The target is an LXG domain-containing protein from Paenibacillus.

Target sequence: MFGLSRANNDVKSLEAAQELLSALETLKGRLNTAFKDRVIDTGYYQSVRADTHSIEQTLRTFALHHERSYNRSVGFVERMQQQQPKGMLSK

Starting nanobody, numbered sequentially along the chain: QVQLQESGGGLVQAGGSLRLSCAGSGRTRFIFEMAWFRQAPGKEREFVSSITWKSGSTVYRDSVKGRFTIARDNAANAVYLQMNSLKPEDTAVYYCAAGIVSDEYDYWGQGTQVTVSS

The two are predicted to dock like this:
Amino acid sequence: MFGLSRANNDVKSLEAAQELLSALETLKGRLNTAFKDRVIDTGYYQSVRADTHSIEQTLRTFALHHERSYNRSVGFVERMQQQQPKGMLSK
Amino acid sequence: QVQLQESGGGLVQAGGSLRLSCAGSGRTRFIFEMAWFRQAPGKEREFVSSITWKSGSTVYRDSVKGRFTIARDNAANAVYLQMNSLKPEDTAVYYCAAGIVSDEYDYWGQGTQVTVSS
């Protein structure tokens, strides 16, 4: 039971990180267009790119952490089920 | 955690077409991006194409643009590579790859051989 609660929280966290990473890709695209169109100068462009990269690295680490946590929880439950005879659980 | 199985490779004449398939199984819920790579004998493995699972956004290596098309089937947990106008330089083992973030691929298939003869 508690392993499945942690797994559910890991799913929510991981999916949220993936959504934010997708939004960062969109931001990068718009930033590149603004730079090409000379709406922003090199200084602003480089500064925002650096900040975006820093946030991206944090979100990637967060996503990988929750994937590992999820796999641990699900793997534990699967091993517990394999160690119990099928008839015992059914009855 | 994720198993990937390629199929659809084979021998084809130059100018021909081939469709590769990659089926995913296991803990596939978190796949964010899938990609095709290829490796010719004596060369380094190289990127061919990728697709973002949620948005459907695609990327192609310049040398295959207009000839290859990557597509996904979310219901089947599968990705496909339609290869048209094949050339001898496309000869390689093609690998399917998947990751939970873009540009990082933690899961790999065993590969399928594509041979393009003159």

All structures and effects on binding described here are computed predictions, plausible but not measured.

## Candidate 1: R29N

The binder's Arg29, in CDR1, lies against the target's Val11 and forms a salt bridge with its Glu15. Compared with the starting design, R29N is predicted to bind worse.

The variant cannot be placed reliably on the target. Asparagine is short and neutral, so it probably supplies neither the reach nor the charge that suits this spot. Arg29 stays.

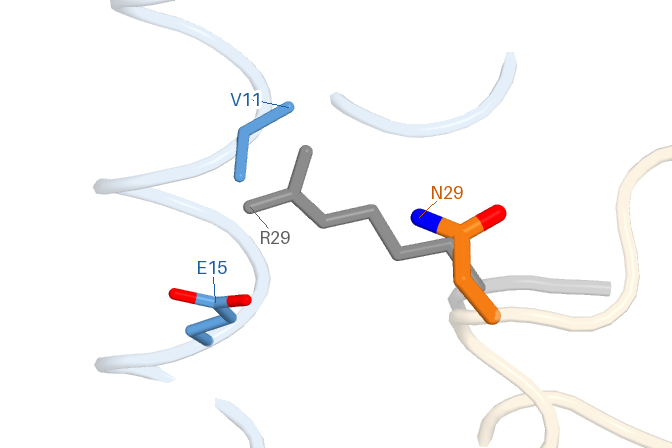
R29N near the target's Val11 and Glu15, with the old side chain gray, the new one orange and target residues blue. In every panel, a dashed line is a polar contact in that particular model; only those that persist from model to model count as bonds in the text.

## Candidate 2: F30W/T52S

The binder's Phe30 rests on the target's Val11, Leu14 and Tyr70, and its backbone hydrogen-bonds to Gln18. Thr52, in CDR2, has no consistent contact. In short, F30W/T52S is predicted to bind better than the starting design.

Trp30 keeps those contacts and extends to the target's Glu15, while Ser52 grazes Glu25. The binder's Phe32 gains contact with target Leu21, although Arg27 loses a hydrogen bond and Glu104 a salt bridge. The larger ring may cover this mostly nonpolar patch more fully, but the mutations are not tested separately. Both are carried forward.

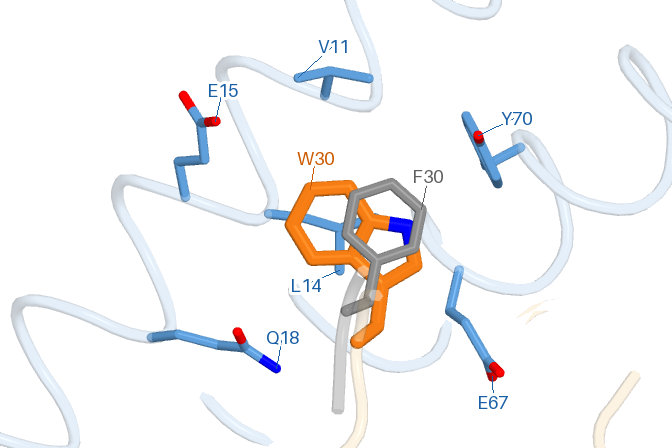
F30W with the target's Val11, Leu14, Glu15, Gln18 and Tyr70.

## Candidate 3: I100D/S102Q

In CDR3, Ile100 sits against the target's Ala63, Leu64 and Glu67, with a backbone hydrogen bond to Gln18. The binder's Ser102 hydrogen-bonds to target Arg60 through both backbone and side chain. The binder bearing I100D/S102Q is predicted to fall far short of the best design so far.

No dependable binding mode emerges. Aspartate would put a negative charge on a nonpolar surface beside the acidic Glu67, and glutamine may be too long to replace serine. Either could be responsible, and neither is kept.

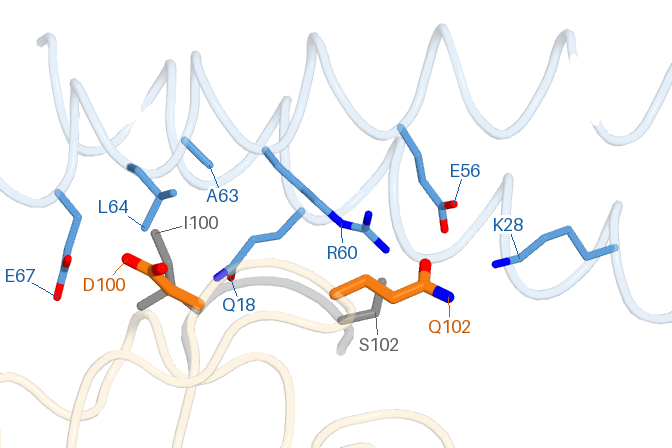
I100D/S102Q laid onto the earlier design's pose, with the target's Gln18, Arg60, Ala63, Leu64 and Glu67.

## Candidate 4: S52G/S102A

These mutations remove the hydroxyls of the binder's Ser52, which grazes the target's Glu25, and Ser102, which hydrogen-bonds to its Arg60. The modelled interaction loses strength against the best design so far.

Gly52 makes no lasting contact, and Ala102 retains only the backbone bond to Arg60. The binder's Asp106 also ends up near the like-charged target Glu67. The lost hydrogen bond is a plausible cost, though glycine could also loosen CDR2. Both serines stay.

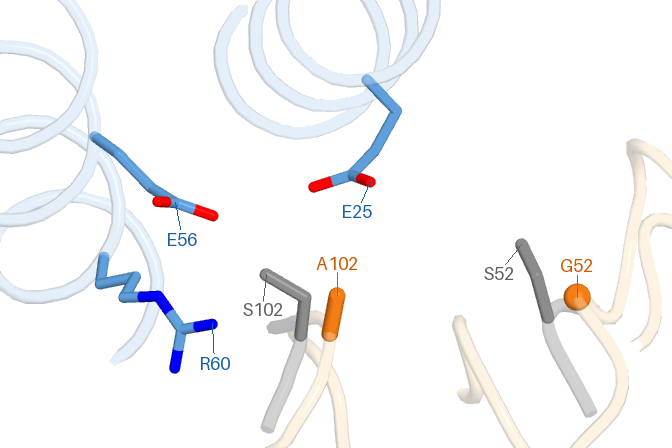
S52G/S102A with the target's Glu25, Glu56 and Arg60.

## Candidate 5: W30Y

The binder's Trp30 covers the target's Val11, Leu14, Glu15 and Tyr70, with its backbone bonded to Gln18. W30Y appears strongly detrimental to predicted binding.

The prediction no longer settles on a clear arrangement. Phenylalanine is tolerated here in the starting design, so a smaller ring alone is an unlikely explanation. Tyrosine's hydroxyl may instead be poorly accommodated on the nonpolar patch. Trp30 stays.

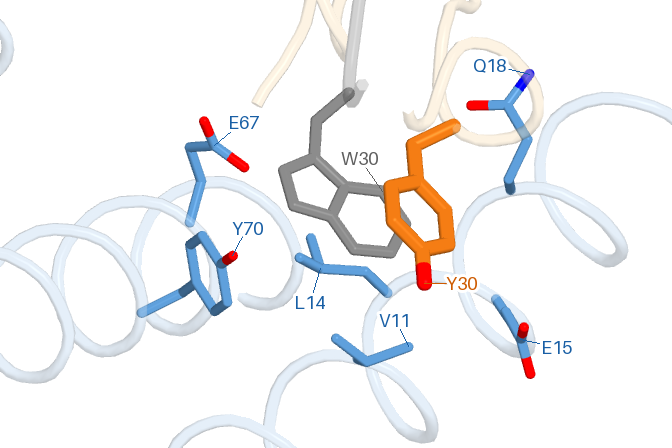
W30Y with the target's Val11, Leu14, Glu15, Gln18 and Tyr70.

## Candidate 6: V101W/D106V

In CDR3, Val101 nestles against the target's Leu21 and Arg60, while Asp106 only brushes its Leu64. Computationally, the binder carrying V101W/D106V binds very unfavorably compared with the best design so far.

Its position on the target is uncertain. Tryptophan may be too bulky for the space that valine fills, although an effect of D106V cannot be excluded. Both mutations are dropped.

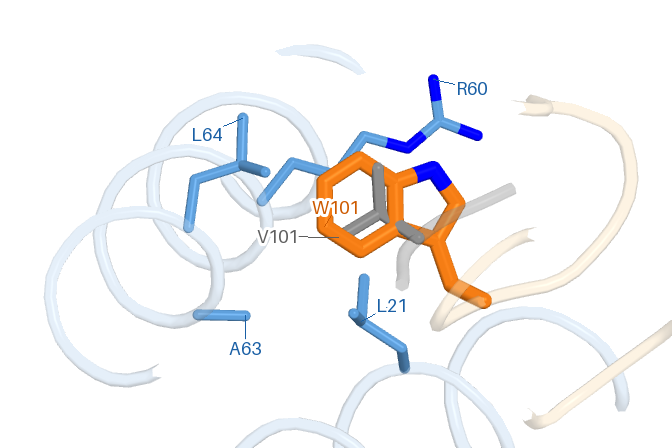
V101W with the target's Leu21, Arg60, Ala63 and Leu64.

## Candidate 7: W30K/I100K

The binder's Trp30 covers the target patch around Val11, Leu14 and Tyr70, and Ile100 lies on the target's Ala63, Leu64 and Glu67. Set against the best design so far, W30K/I100K is predicted to be far worse.

No convincing complex forms in the prediction. Although target glutamates border both sites, flexible, charged lysines probably cannot replace the hydrophobic packing. How the damage divides between the mutations is unknown, and neither is kept.

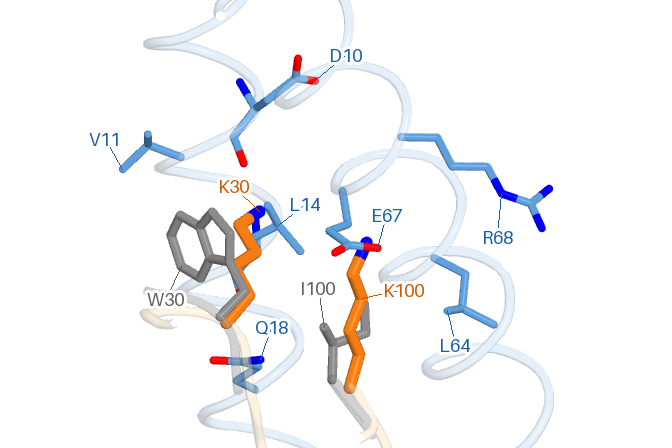
W30K/I100K laid onto the earlier design's pose, with the target's Val11, Leu14, Gln18, Leu64 and Glu67.

## Candidate 8: S55K/S57I

In CDR2, Ser55 hydrogen-bonds to the target's Glu25, and Ser57 makes only glancing contact with that residue. The verdict on S55K/S57I is better predicted binding than the best design so far.

Lys55 lies along the target's Ser22 and hydrogen-bonds to that residue's backbone and to Thr26. Ile57 settles against Glu25, presumably using the nonpolar stem of the glutamate as a packing surface. This comparison alone cannot assign the credit. Both mutations are carried forward.

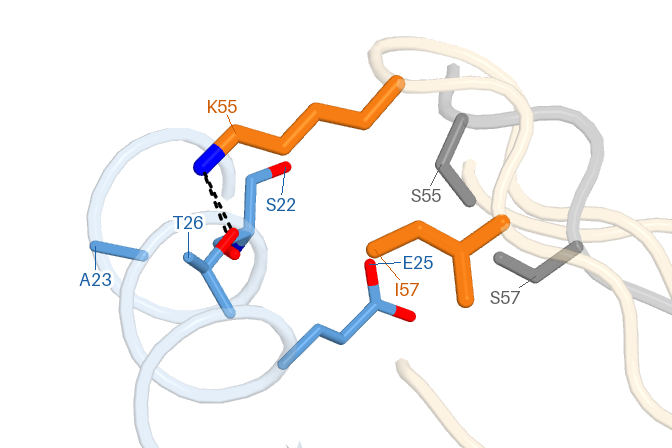
S55K/S57I with the target's Ser22, Glu25 and Thr26.

## Candidate 9: R27V/W53L

The binder's Arg27, in CDR1, forms a salt bridge with the target's Glu78, while Trp53, in CDR2, has no persistent target contact. The binder bearing R27V/W53L is predicted to underperform the best design so far.

Val27 touches target Tyr70 but cannot make the salt bridge, and Leu53 remains off the interface. In CDR3, Ile100 loses its backbone bond to target Gln18, and Ser102 loses a hydrogen bond to Arg60. The missing charge pair may matter, or Trp53 may support the loops' shape. Neither mutation is kept.

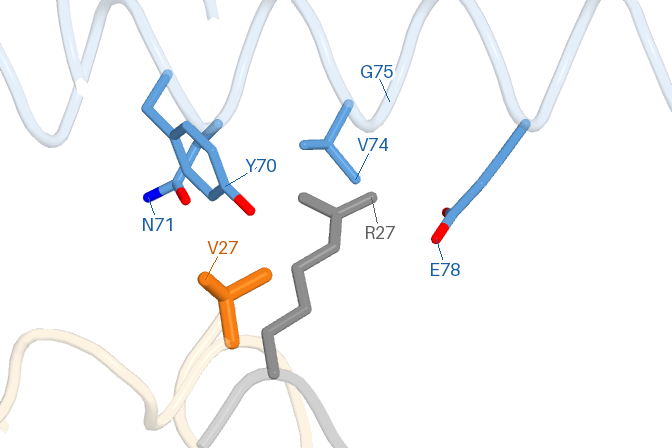
R27V with the target's Tyr70, Asn71, Val74 and Glu78.

## Candidate 10: R29W/K55D

The binder's Arg29 now touches the target's Val11, while Lys55 engages its Ser22 and Thr26. The predicted interaction of the R29W/K55D variant is far weaker than that of the best design so far.

The variant finds no well-defined placement. Both mutations remove a positive charge facing a glutamate-rich helix, and Asp55 would add a negative one near target Glu25. Poorer charge matching is a reasonable guess, as is the bulk of Trp29. Both are dropped.

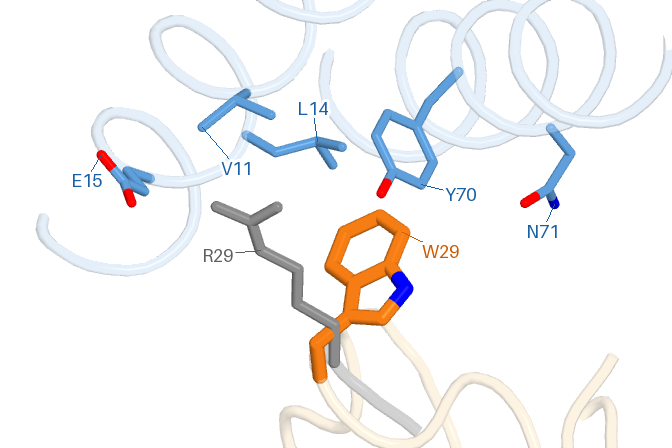
R29W laid onto the earlier design's pose, with the target's Val11, Leu14, Glu15 and Tyr70.

## Candidate 11: K55S

This mutation restores the original serine in place of the binder's Lys55, which contacts the target's Ser22 and Thr26. K55S appears essentially inconsequential for predicted binding.

Ser55 regains its hydrogen bond to target Glu25, while the neighboring Lys54 loses a salt bridge to target Glu19. Since Ile57 is still present, S57I probably supplies most of the gain in candidate 8. The extra contacts of Lys55 seem to add little, but with no advantage to switching, it stays.

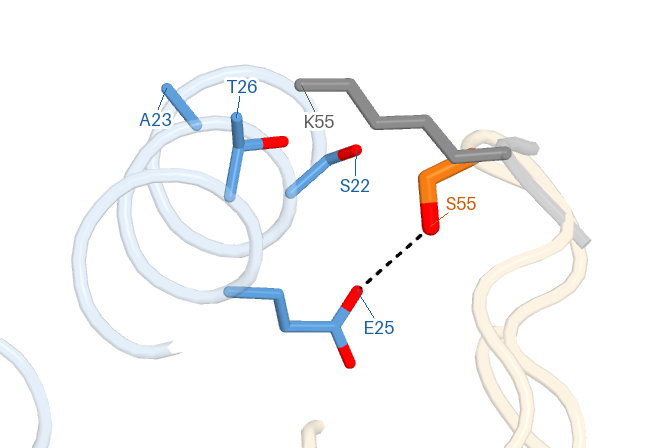
K55S with the target's Ser22, Glu25 and Thr26.

## Candidate 12: D103Y

The binder's Asp103, in CDR3, forms a salt bridge with the target's Arg60. Computationally, the binder carrying D103Y binds unfavorably compared with the best design so far.

Tyr103 only skims the target's Lys28, Glu56 and Arg60. It seems to give up a charge pair without finding a good surface for its ring. Asp103 stays.

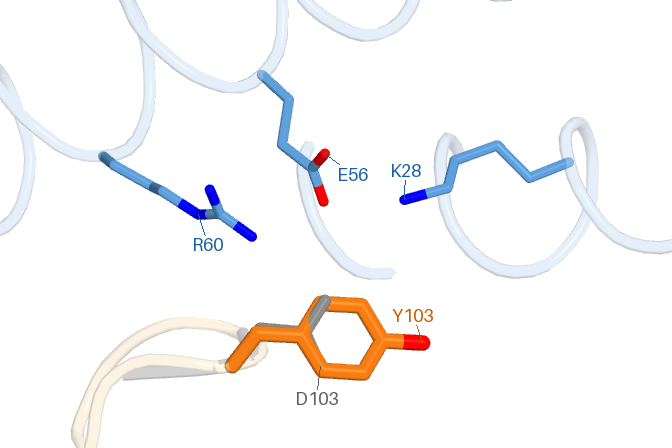
D103Y with the target's Lys28, Glu56 and Arg60.

## Candidate 13: E104I

The binder's Glu104, also in CDR3, makes only marginal contact with the target's Arg60 and Leu64. Relative to the best design so far, E104I is predicted to be better.

Ile104 beds against the target's His53, Glu56, Gln57 and Arg60. These polar residues have carbon-rich portions that can support a hydrophobic side chain, and removing a negative charge near Glu56 may also help. Contacts shift elsewhere: the binder's Gln1 and Arg27 meet target Asn71, Arg29 trades Val11 for a hydrogen bond to Tyr70, and Ile100 loses its backbone bond to Gln18. E104I is carried forward.

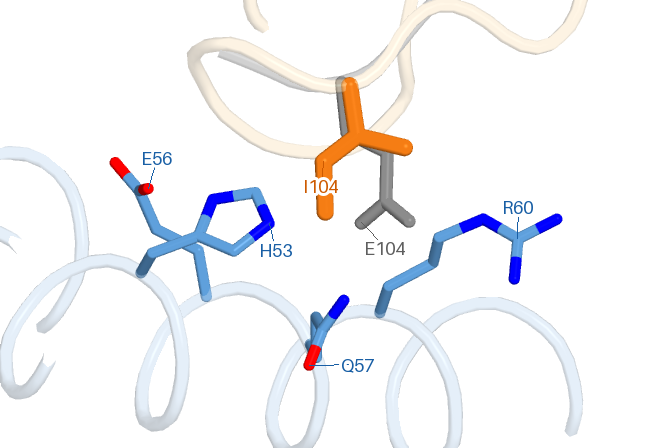
E104I with the target's His53, Glu56, Gln57 and Arg60, the old binder laid onto the new pose.

## Candidate 14: R27K/I100Y

The binder's Arg27 lies against the target's Asn71 and pairs with its Glu78, while Ile100 rests on target Ala63 and Leu64. In brief, R27K/I100Y is expected to bind much worse than the best design so far.

Lys27 preserves the salt bridge. Tyr100 keeps isoleucine's contacts, reaches target Leu14 and hydrogen-bonds to Glu67. The binder's Gln1 and Arg29 let go of target Asn71 and Tyr70, but CDR3 gains contacts, so the contacts do not readily explain so large a drop. Neither mutation is kept.

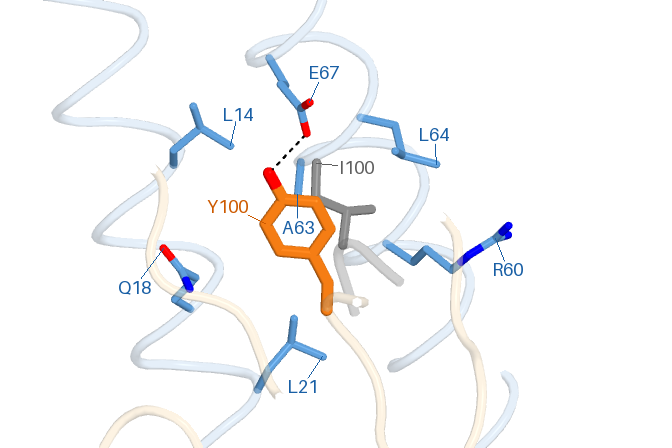
I100Y with the target's Leu14, Ala63, Leu64 and Glu67.

## Candidate 15: S52I/V101K

The binder's Ser52 now hydrogen-bonds to the target's Glu25, and Val101 fits against its Leu21, Leu59 and Arg60. The binder bearing S52I/V101K is predicted to perform far below the best design so far.

The prediction yields no trustworthy pose. Ile52 lacks the hydroxyl needed for that hydrogen bond, and Lys101 would push a positive charge among leucines and beside an arginine. Either could account for the result, and both are dropped.

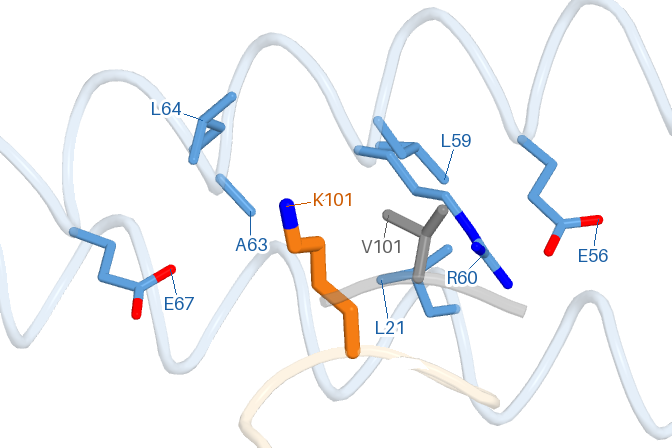
V101K with the target's Leu21, Leu59 and Arg60.

## Candidate 16: D103R

The binder's Asp103 now forms salt bridges with the target's Lys28 and Arg49, despite lying near its Glu56. The modelled interaction of the D103R variant loses strength against the best design so far.

Arg103 forfeits those bridges and sits near the like-charged target Arg60. In CDR1, Arg29 swings from target Tyr70 back to Val11 and Glu15. Together with D103Y, this suggests that position 103 needs a negative charge to suit its basic surroundings. Asp103 stays.

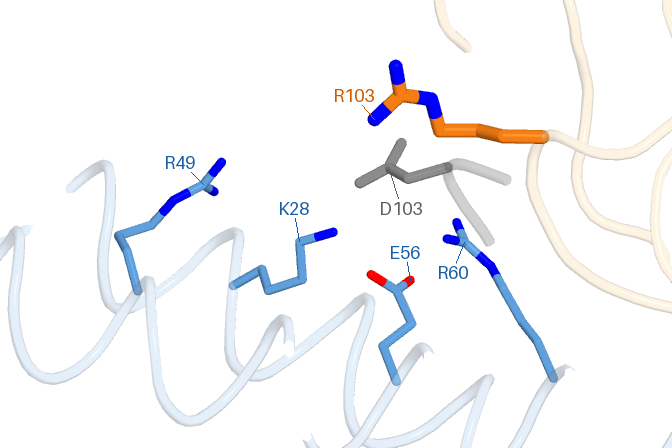
D103R with the target's Lys28, Arg49, Glu56 and Arg60.

## The final design

The best design overall is candidate 13, carrying F30W/T52S/S55K/S57I/E104I. It is predicted to bind far better than the starting design, with moderate confidence in the modelled interface.

Final sequence: QVQLQESGGGLVQAGGSLRLSCAGSGRTRWIFEMAWFRQAPGKEREFVSSISWKKGITVYRDSVKGRFTIARDNAANAVYLQMNSLKPEDTAVYYCAAGIVSDIYDYWGQGTQVTVSS

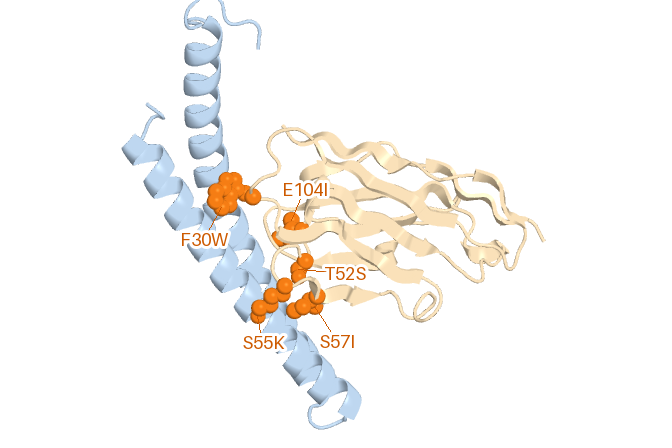
The final complex, with the target pale blue, the binder pale orange and side chains that differ from the start as orange spheres.

## What the target wants from a binder

The predictions favor well-fitted hydrophobic side chains spread across the target's helices. The binder's Trp30 covers target Val11, Leu14 and Tyr70, and Phe32 meets Gln18, Leu21 and Glu25. In CDR3, Ile100 lies on target Ala63 and Leu64, and Val101 on Leu21, Leu59 and Arg60. The best-supported gains come from placing isoleucine at binder positions 104 and 57, where polar side chains made little contact.

Around this packing, the predictions favor Asp103 facing the target's basic residues, and arginines at binder positions 27 and 29 near its Glu78 and Tyr70. Serines at 52 and 102 suit hydrogen bonding to the target, though the evidence comes from paired mutations. Position 55 accepts lysine or serine.

The predictions most clearly disfavor asparagine at binder position 29, tyrosine at 30, and tyrosine or arginine at 103. Charged residues at 30, 100 or 101, large aromatics at 100 or 101, and aspartate at 55 also look risky, although each is tested only alongside another mutation.